# Fitting a minibinder to Naegleria Vps25

How can a small helical protein cover a patch of leucines, prolines and phenylalanines while also accommodating the polar and charged side chains around it? That is the problem posed by this site on vacuolar protein-sorting-associated protein 25 (Vps25) from Naegleria.

Target sequence: MSKSSKAIDFPTFYNLPPFYSLQPVLETREKQSKLWSEVILKYCEHERKFVIVIAEEEGKLFSNSTINRKLNREAIYYFLDDLVAKERGEWLDKKSKESIYIYWKTPMEWADKIQKWVDDSGVSNTVCTFFELLEGETGEGTEFHGMNKDIFKKALKLLEKRGKAEMFQSGDNEGVKFL

The starting minibinder, 73 residues long: GEEEIIKKLDSELFQIFVEIEEKAETLEELRRLLLKLLDIYDKNSDASEEIKKIIKILIKMVRKKMKEALKSR

Structure prediction before any mutation:
Amino acid sequence: MSKSSKAIDFPTFYNLPPFYSLQPVLETREKQSKLWSEVILKYCEHERKFVIVIAEEEGKLFSNSTINRKLNREAIYYFLDDLVAKERGEWLDKKSKESIYIYWKTPMEWADKIQKWVDDSGVSNTVCTFFELLEGETGEGTEFHGMNKDIFKKALKLLEKRGKAEMFQSGDNEGVKFL
Amino acid sequence: GEEEIIKKLDSELFQIFVEIEEKAETLEELRRLLLKLLDIYDKNSDASEEIKKIIKILIKMVRKKMKEALKSR
């Protein structure tokens, strides 16, 4: 299932102009950041966006043409750094901070979903390629079909720690044996 | 100047928004916030249209929350 055909239903405060100004009082800013985290996670889930590229989203998520307001870069970094601190975001490159994984579902939650699918579909003791699971018919209809490969591998690593999976690479083929 | 005043009022209005969303629990508290917003609106009748729009949005939010509280049993 791809992203919804309906426009995202942002909360009322998304259209409140002061929401776009980094608040000077720390207590208020912490609450502002909580609300931005909720918006970012909701947006990414709705759009099935696993990675935010800041340059791309400056004019989309972080801008509101209805009220003619947008976040500046300082605010964007503040709110995204806060998501990282909450373990709901992870910079692809901590030095450049150009792109960030957004965990609207965490790798742990994905691991749980994958494990349940393995149990329900009876594929224990079978070998699957990442392509079969993410793009092919084997994973078709699952919540993880079309998932970002890096995040998928993070989820599989958690399954390995549980003794439920064993990742492998044979030439250019990456895959997993579910146990 | 005018930009500084708008920034202070902008921040003050956001603090009121947070109070509406996070702290006000009773109809009495919500009515107090509504009266505060109406007072700010009245005292800033010469303010920019943007400030007035922010205040109107907050008034709508308070009234919506009051209606929801009345419907909750």

The binder meets the target with helices 1 and 3. Each candidate carries one or more replacements and is compared with the parent, the best design so far. All structures and outcomes come from computation, not measurement.

## 1. E50R

Does E50R improve recognition of the target? No, predicted recognition worsens. In the parent, Glu50 on binder helix 3 forms a salt bridge with Arg69 in a target loop. The candidate has no reliable pose, but repulsion between two arginines is a plausible cause.

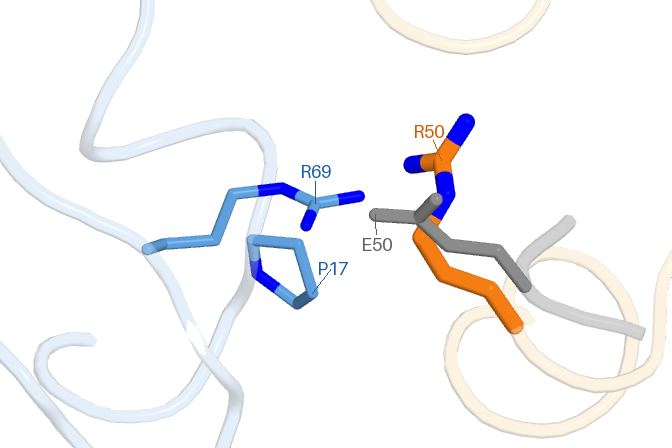
E50R near target Pro17 and Arg69, with the old side chain gray, the new one orange and target residues blue. Only one of the repeated predictions is pictured each time, with dashes for its possible hydrogen bonds; the text goes by what most predictions agree on, which may be fewer bonds.

## 2. E50Q

How does binding fare with E50Q? It is predicted to be about the same, so the parent stays. Neutral Gln50 only grazes target Arg69, while binder Glu22 gains a salt bridge with target Lys31. Position 50 apparently tolerates losing its charge better than reversing it.

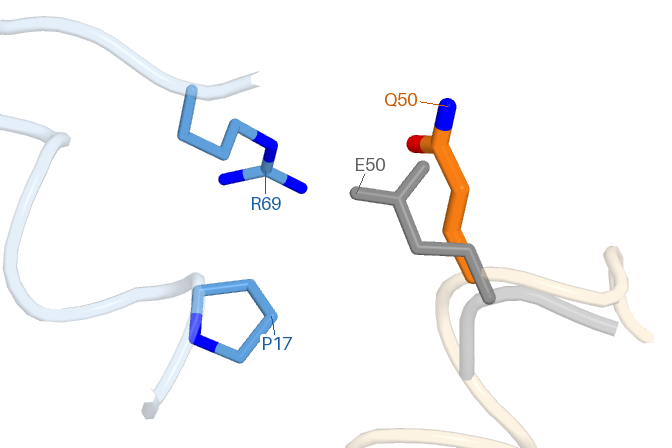
E50Q with target Pro17 and Arg69.

## 3. F14Y, E22S and I57G

Are F14Y, E22S and I57G likely to make the binder stickier? No, it is predicted to be far less sticky, with no dependable pose. The parent's Phe14, on helix 1, nestles among target Leu16, Pro18, Phe19, Gln23, Thr28 and Gln32, where an added hydroxyl may fit badly. Glycine removes Ile57's packing against target Leu16 and can destabilize a helix, while Glu22 only brushes target Lys34. The effects cannot be separated.

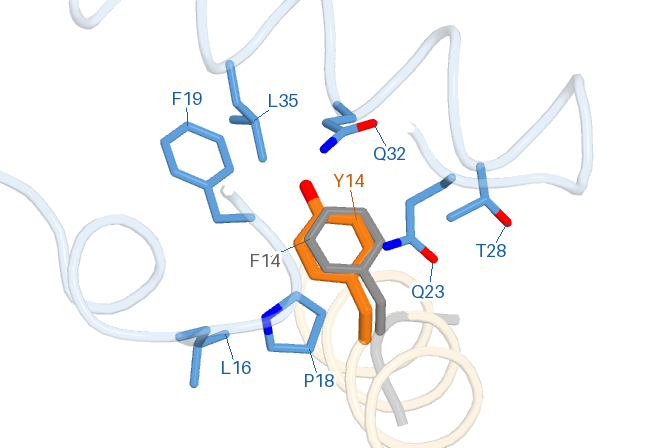
F14Y among target Leu16, Pro18, Phe19, Gln23, Thr28 and Gln32.

## 4. F14Y, Q15T and M61Y

Does the candidate with F14Y, Q15T and M61Y bind more poorly than the parent, as a colleague suspects? Yes, far more poorly in the prediction, and its placement is uncertain. In the parent, Gln15 rests on target Thr28 and Met61 on target Thr12, and both give way to less flexible side chains. Tyr14 recurs in a large loss, which makes it suspect, though it is never tested alone.

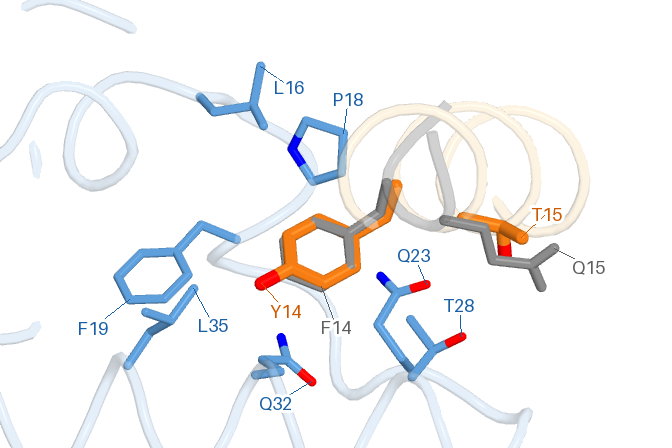
F14Y and Q15T with target Leu16, Pro18, Phe19, Gln23 and Thr28.

## 5. S11K

Does S11K improve recognition? No, predicted recognition is essentially unaffected, and Ser11 stays. On helix 1, lysine keeps serine's contact with target Pro24 but loses its hydrogen bond to target Gln23. Binder Glu22 gains a salt bridge with target Lys31, and binder Phe14 loses touch with target Leu16. The hydrogen bond seems dispensable.

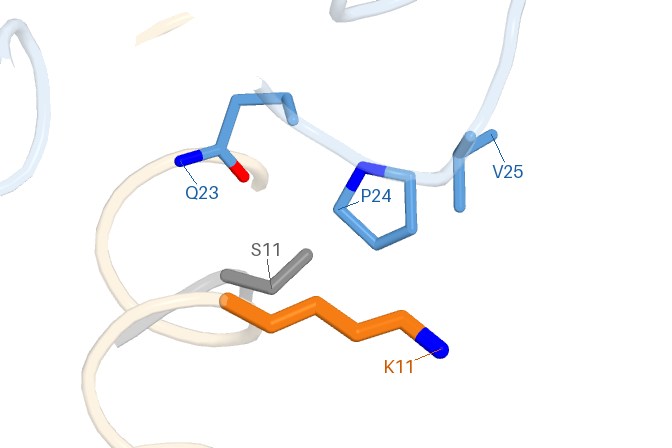
S11K beside target Gln23, Pro24 and Val25.

## 6. Q15N, E50Q and I57H

What happens to binding with Q15N, E50Q and I57H? It is predicted to be impaired, and no clear pose emerges. E50Q alone changes little, so suspicion falls on the other replacements or the combination. Asparagine shortens the side chain touching target Thr28, and histidine brings a polar ring to the greasy contact with target Leu16.

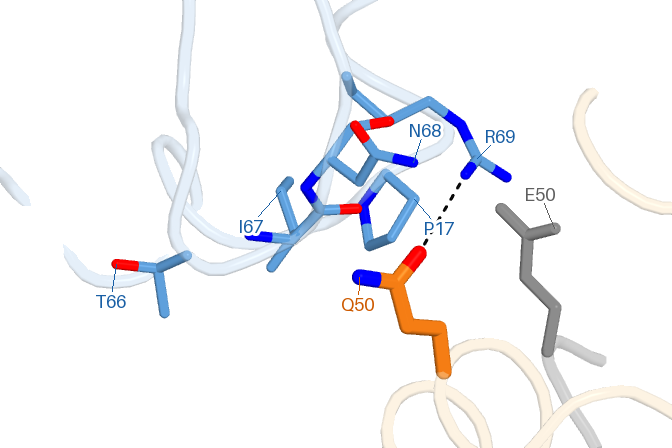
E50Q with target Pro17, Ile67 and Arg69.

## 7. Q15M, E50Q and L58M

Should Q15M, E50Q and L58M make the binder stickier? No, the model expects it to be less sticky and cannot place it reliably. The parent's Leu58, on helix 3, helps cover target Leu16. Flexible methionine might fit there less snugly, but Met15 facing target Thr28 and the lost charge at position 50 could also contribute.

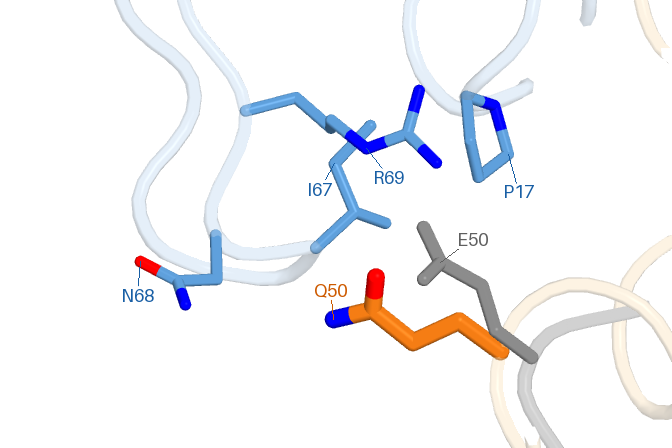
E50Q near target Pro17, Ile67, Asn68 and Arg69.

## 8. V18E

Is a colleague justified in expecting V18E to weaken binding? Yes, predicted binding is far weaker, with no trustworthy pose. Val18 on helix 1 packs against target Lys31, so glutamate might look like a natural partner. However, much of a lysine is hydrocarbon, and the likely cost is trading nonpolar packing for a partly buried charge.

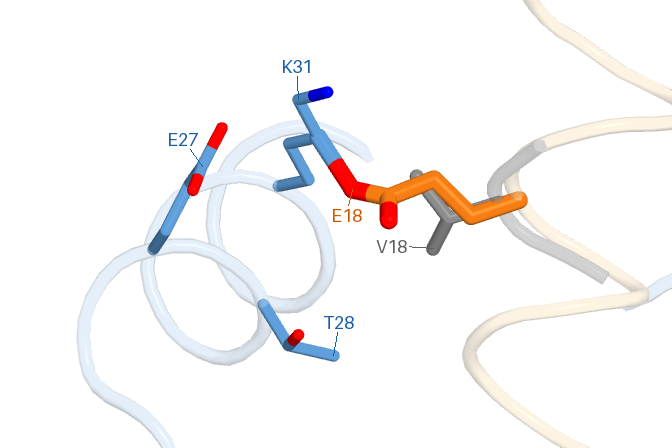
V18E beside target Glu27, Thr28 and Lys31.

## 9. F14Q

Does F14Q improve recognition? No, predicted recognition worsens sharply, and the pose becomes uncertain. This replacement isolates position 14. A flexible, polar amide probably cannot reproduce the broad packing of the ring against target Leu16, Pro18, Phe19 and their neighbours.

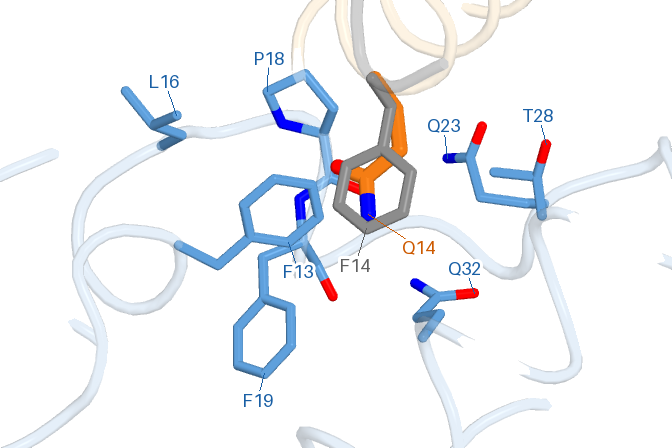
F14Q among target Leu16, Pro18, Phe19, Gln23, Thr28 and Gln32.

## 10. Q15L, F17V and I57V

How does binding respond to Q15L, F17V and I57V? It is predicted to suffer, and no pose is well supported. The parent's Phe17, on helix 1, spans target Phe13, Leu16 and Leu35, while Ile57 also meets Leu16. Two smaller valines may leave this patch underfilled, though leucine facing target Thr28 could share the blame.

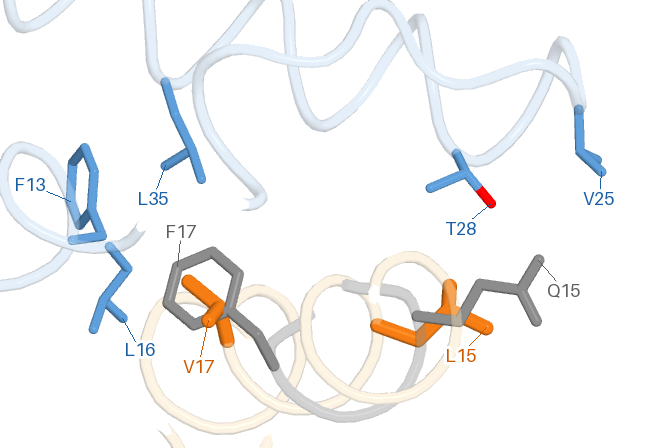
F17V and Q15L with target Phe13, Leu16, Thr28 and Leu35.

## 11. E2L, F17L and V18I

Are E2L, F17L and V18I likely to add stickiness? No, the candidate is predicted to be less sticky and lacks a convincing pose. Binder Glu2 has no lasting contact with the target. Leu17 offers the hydrophobic patch less surface than phenylalanine, and Ile18 adds bulk beside target Lys31, so either could spoil the fit.

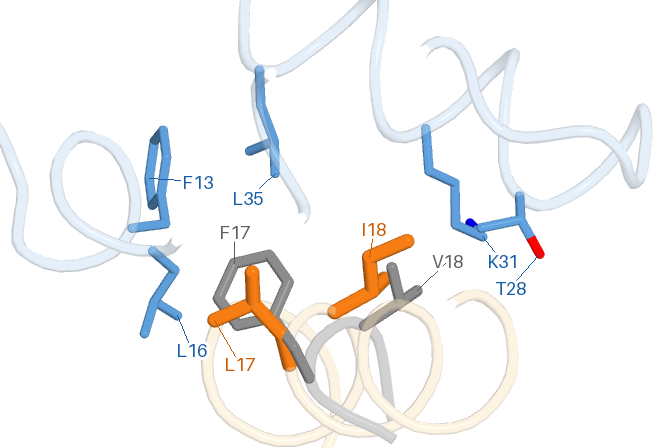
F17L and V18I with target Phe13, Leu16, Lys31 and Leu35.

## 12. S11Y

Does S11Y bind more poorly than the parent, as a colleague thinks? No, it is predicted to bind far more strongly and becomes the new parent. Tyr11 gives up the hydrogen bond to target Gln23 and packs against target Pro24. Aromatic rings pair well with proline, which may explain why tyrosine helps where lysine does not.

The neighbouring contacts also change. Binder Asp10 gains a hydrogen bond to target Ser21 and a salt bridge with target Arg69, and binder Glu50 now touches target Pro17.

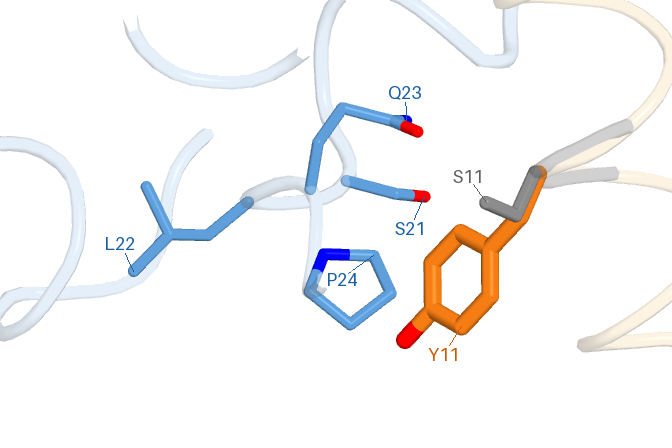
S11Y beside target Ser21, Leu22, Gln23 and Pro24.

## 13. F14T, F17I and E22D

Do F14T, F17I and E22D improve recognition? No, predicted recognition worsens. Thr14 hydrogen-bonds to the backbone of target Pro18 and still touches Pro18 and Gln23, but loses Phe19, Thr28 and Gln32. Ile17 keeps target Phe13 and Leu16 but no longer reaches Leu35. Asp22 retains this parent's salt bridge to target Lys31 and adds one to Lys34.

Elsewhere, binder Leu13 and Glu21 gain packing, while Glu50 leaves target Pro17. These gains apparently cannot make up for two missing rings.

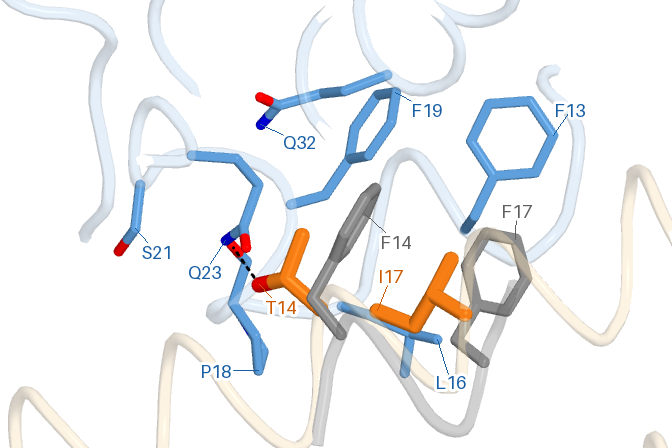
F14T and F17I with target Phe13, Leu16, Pro18, Phe19 and Gln23.

## 14. D10I

What does D10I do to binding? It is predicted to impair it. On helix 1, isoleucine keeps aspartate's packing against target Pro18 but loses both the hydrogen bond to Ser21 and the salt bridge with Arg69. Binder Glu50 also loses target Pro17. This position seems to need an acidic group more than a greasy one.

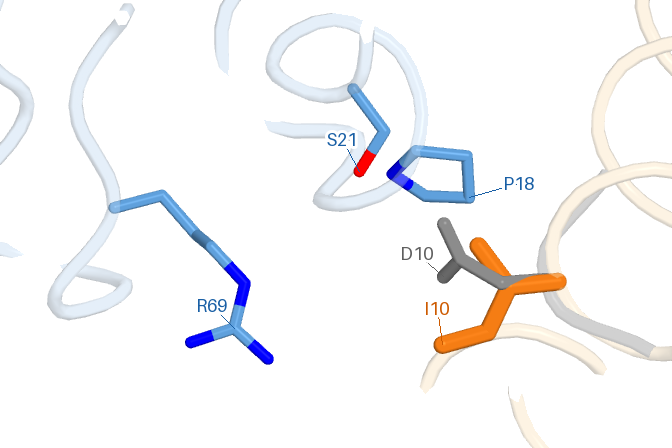
D10I with target Pro18, Ser21 and Arg69.

## 15. Y11F, F14I and F17L

Should Y11F, F14I and F17L make the binder stickier? No, it is predicted to be much less sticky, with no settled pose. Phe11 keeps a ring for target Pro24, but the rings facing target Phe19 and Phe13 both become smaller aliphatic groups. That is the likelier cause, although the value of the tyrosine hydroxyl remains unknown.

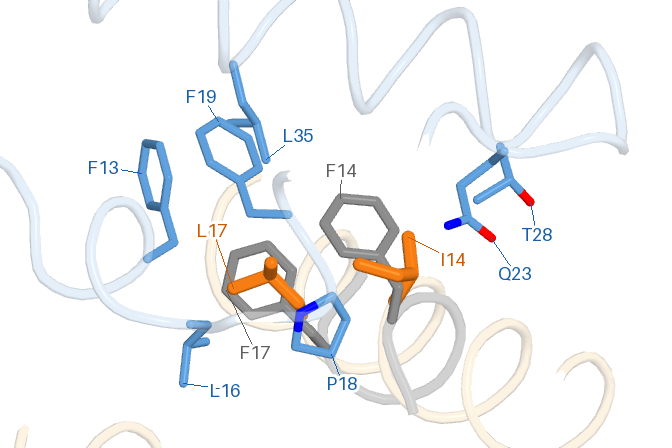
F14I and F17L with target Phe13, Leu16, Pro18, Phe19 and Leu35.

## 16. D10E, Q15E and I57L

Is a colleague justified in expecting D10E, Q15E and I57L to weaken binding? No, predicted binding is stronger, and all three are carried forward. Glu10 keeps the salt bridge with target Arg69 but loses Pro18 and Ser21, suggesting that charge is the useful feature here. Glu15 still rests on target Thr28, and Leu57 on target Leu16.

Binder Tyr11 gains packing against target Gln23, while Glu50 loses target Pro17. These contacts do not clearly explain the gain, and no single replacement can take the credit.

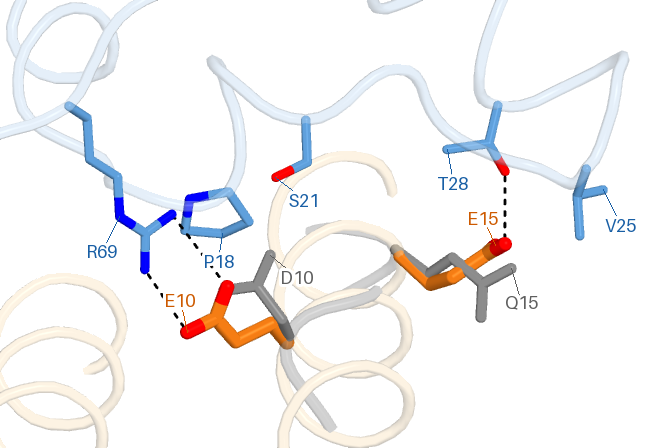
D10E and Q15E with target Pro18, Ser21, Thr28 and Arg69.

## What this target wants

The best design carries D10E, S11Y, Q15E and I57L. It has a confidently modelled interface and is predicted to bind far better than the starting design.

Its sequence: GEEEIIKKLEYELFEIFVEIEEKAETLEELRRLLLKLLDIYDKNSDASEEIKKIIKLLIKMVRKKMKEALKSR

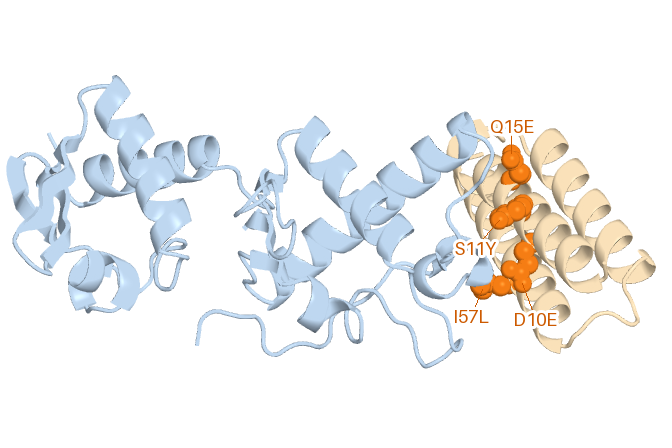
The final complex, with the target pale blue, the binder pale orange and the side chains that differ from the start as orange spheres.

The predictions favor an aromatic stripe along binder helix 1: Tyr11 against target Gln23 and Pro24, Phe14 among Leu16, Pro18 and Phe19, and Phe17 across Phe13, Leu16 and Leu35. Positions 11 and 14 have direct support from single replacements, whereas position 17 changes only in combinations. Nonpolar Val18 suits the flank of target Lys31. On helix 3, Leu57 and Leu58 cover target Leu16, Ile54 meets Pro17 and Pro18, and Met61 meets Thr12.

Around this core, the models favor an acid at binder position 10 for target Arg69, with the charge of Glu50 appearing less essential. Binder Glu15 rests on target Thr28, while Glu22 and Lys23 pair with target Lys31 and Glu27, though their individual worth is not established. The predictions argue against shrinking the rings at 14 and 17, adding polarity at 14, placing an acid at 18, removing the acid at 10, or facing target Arg69 with another arginine.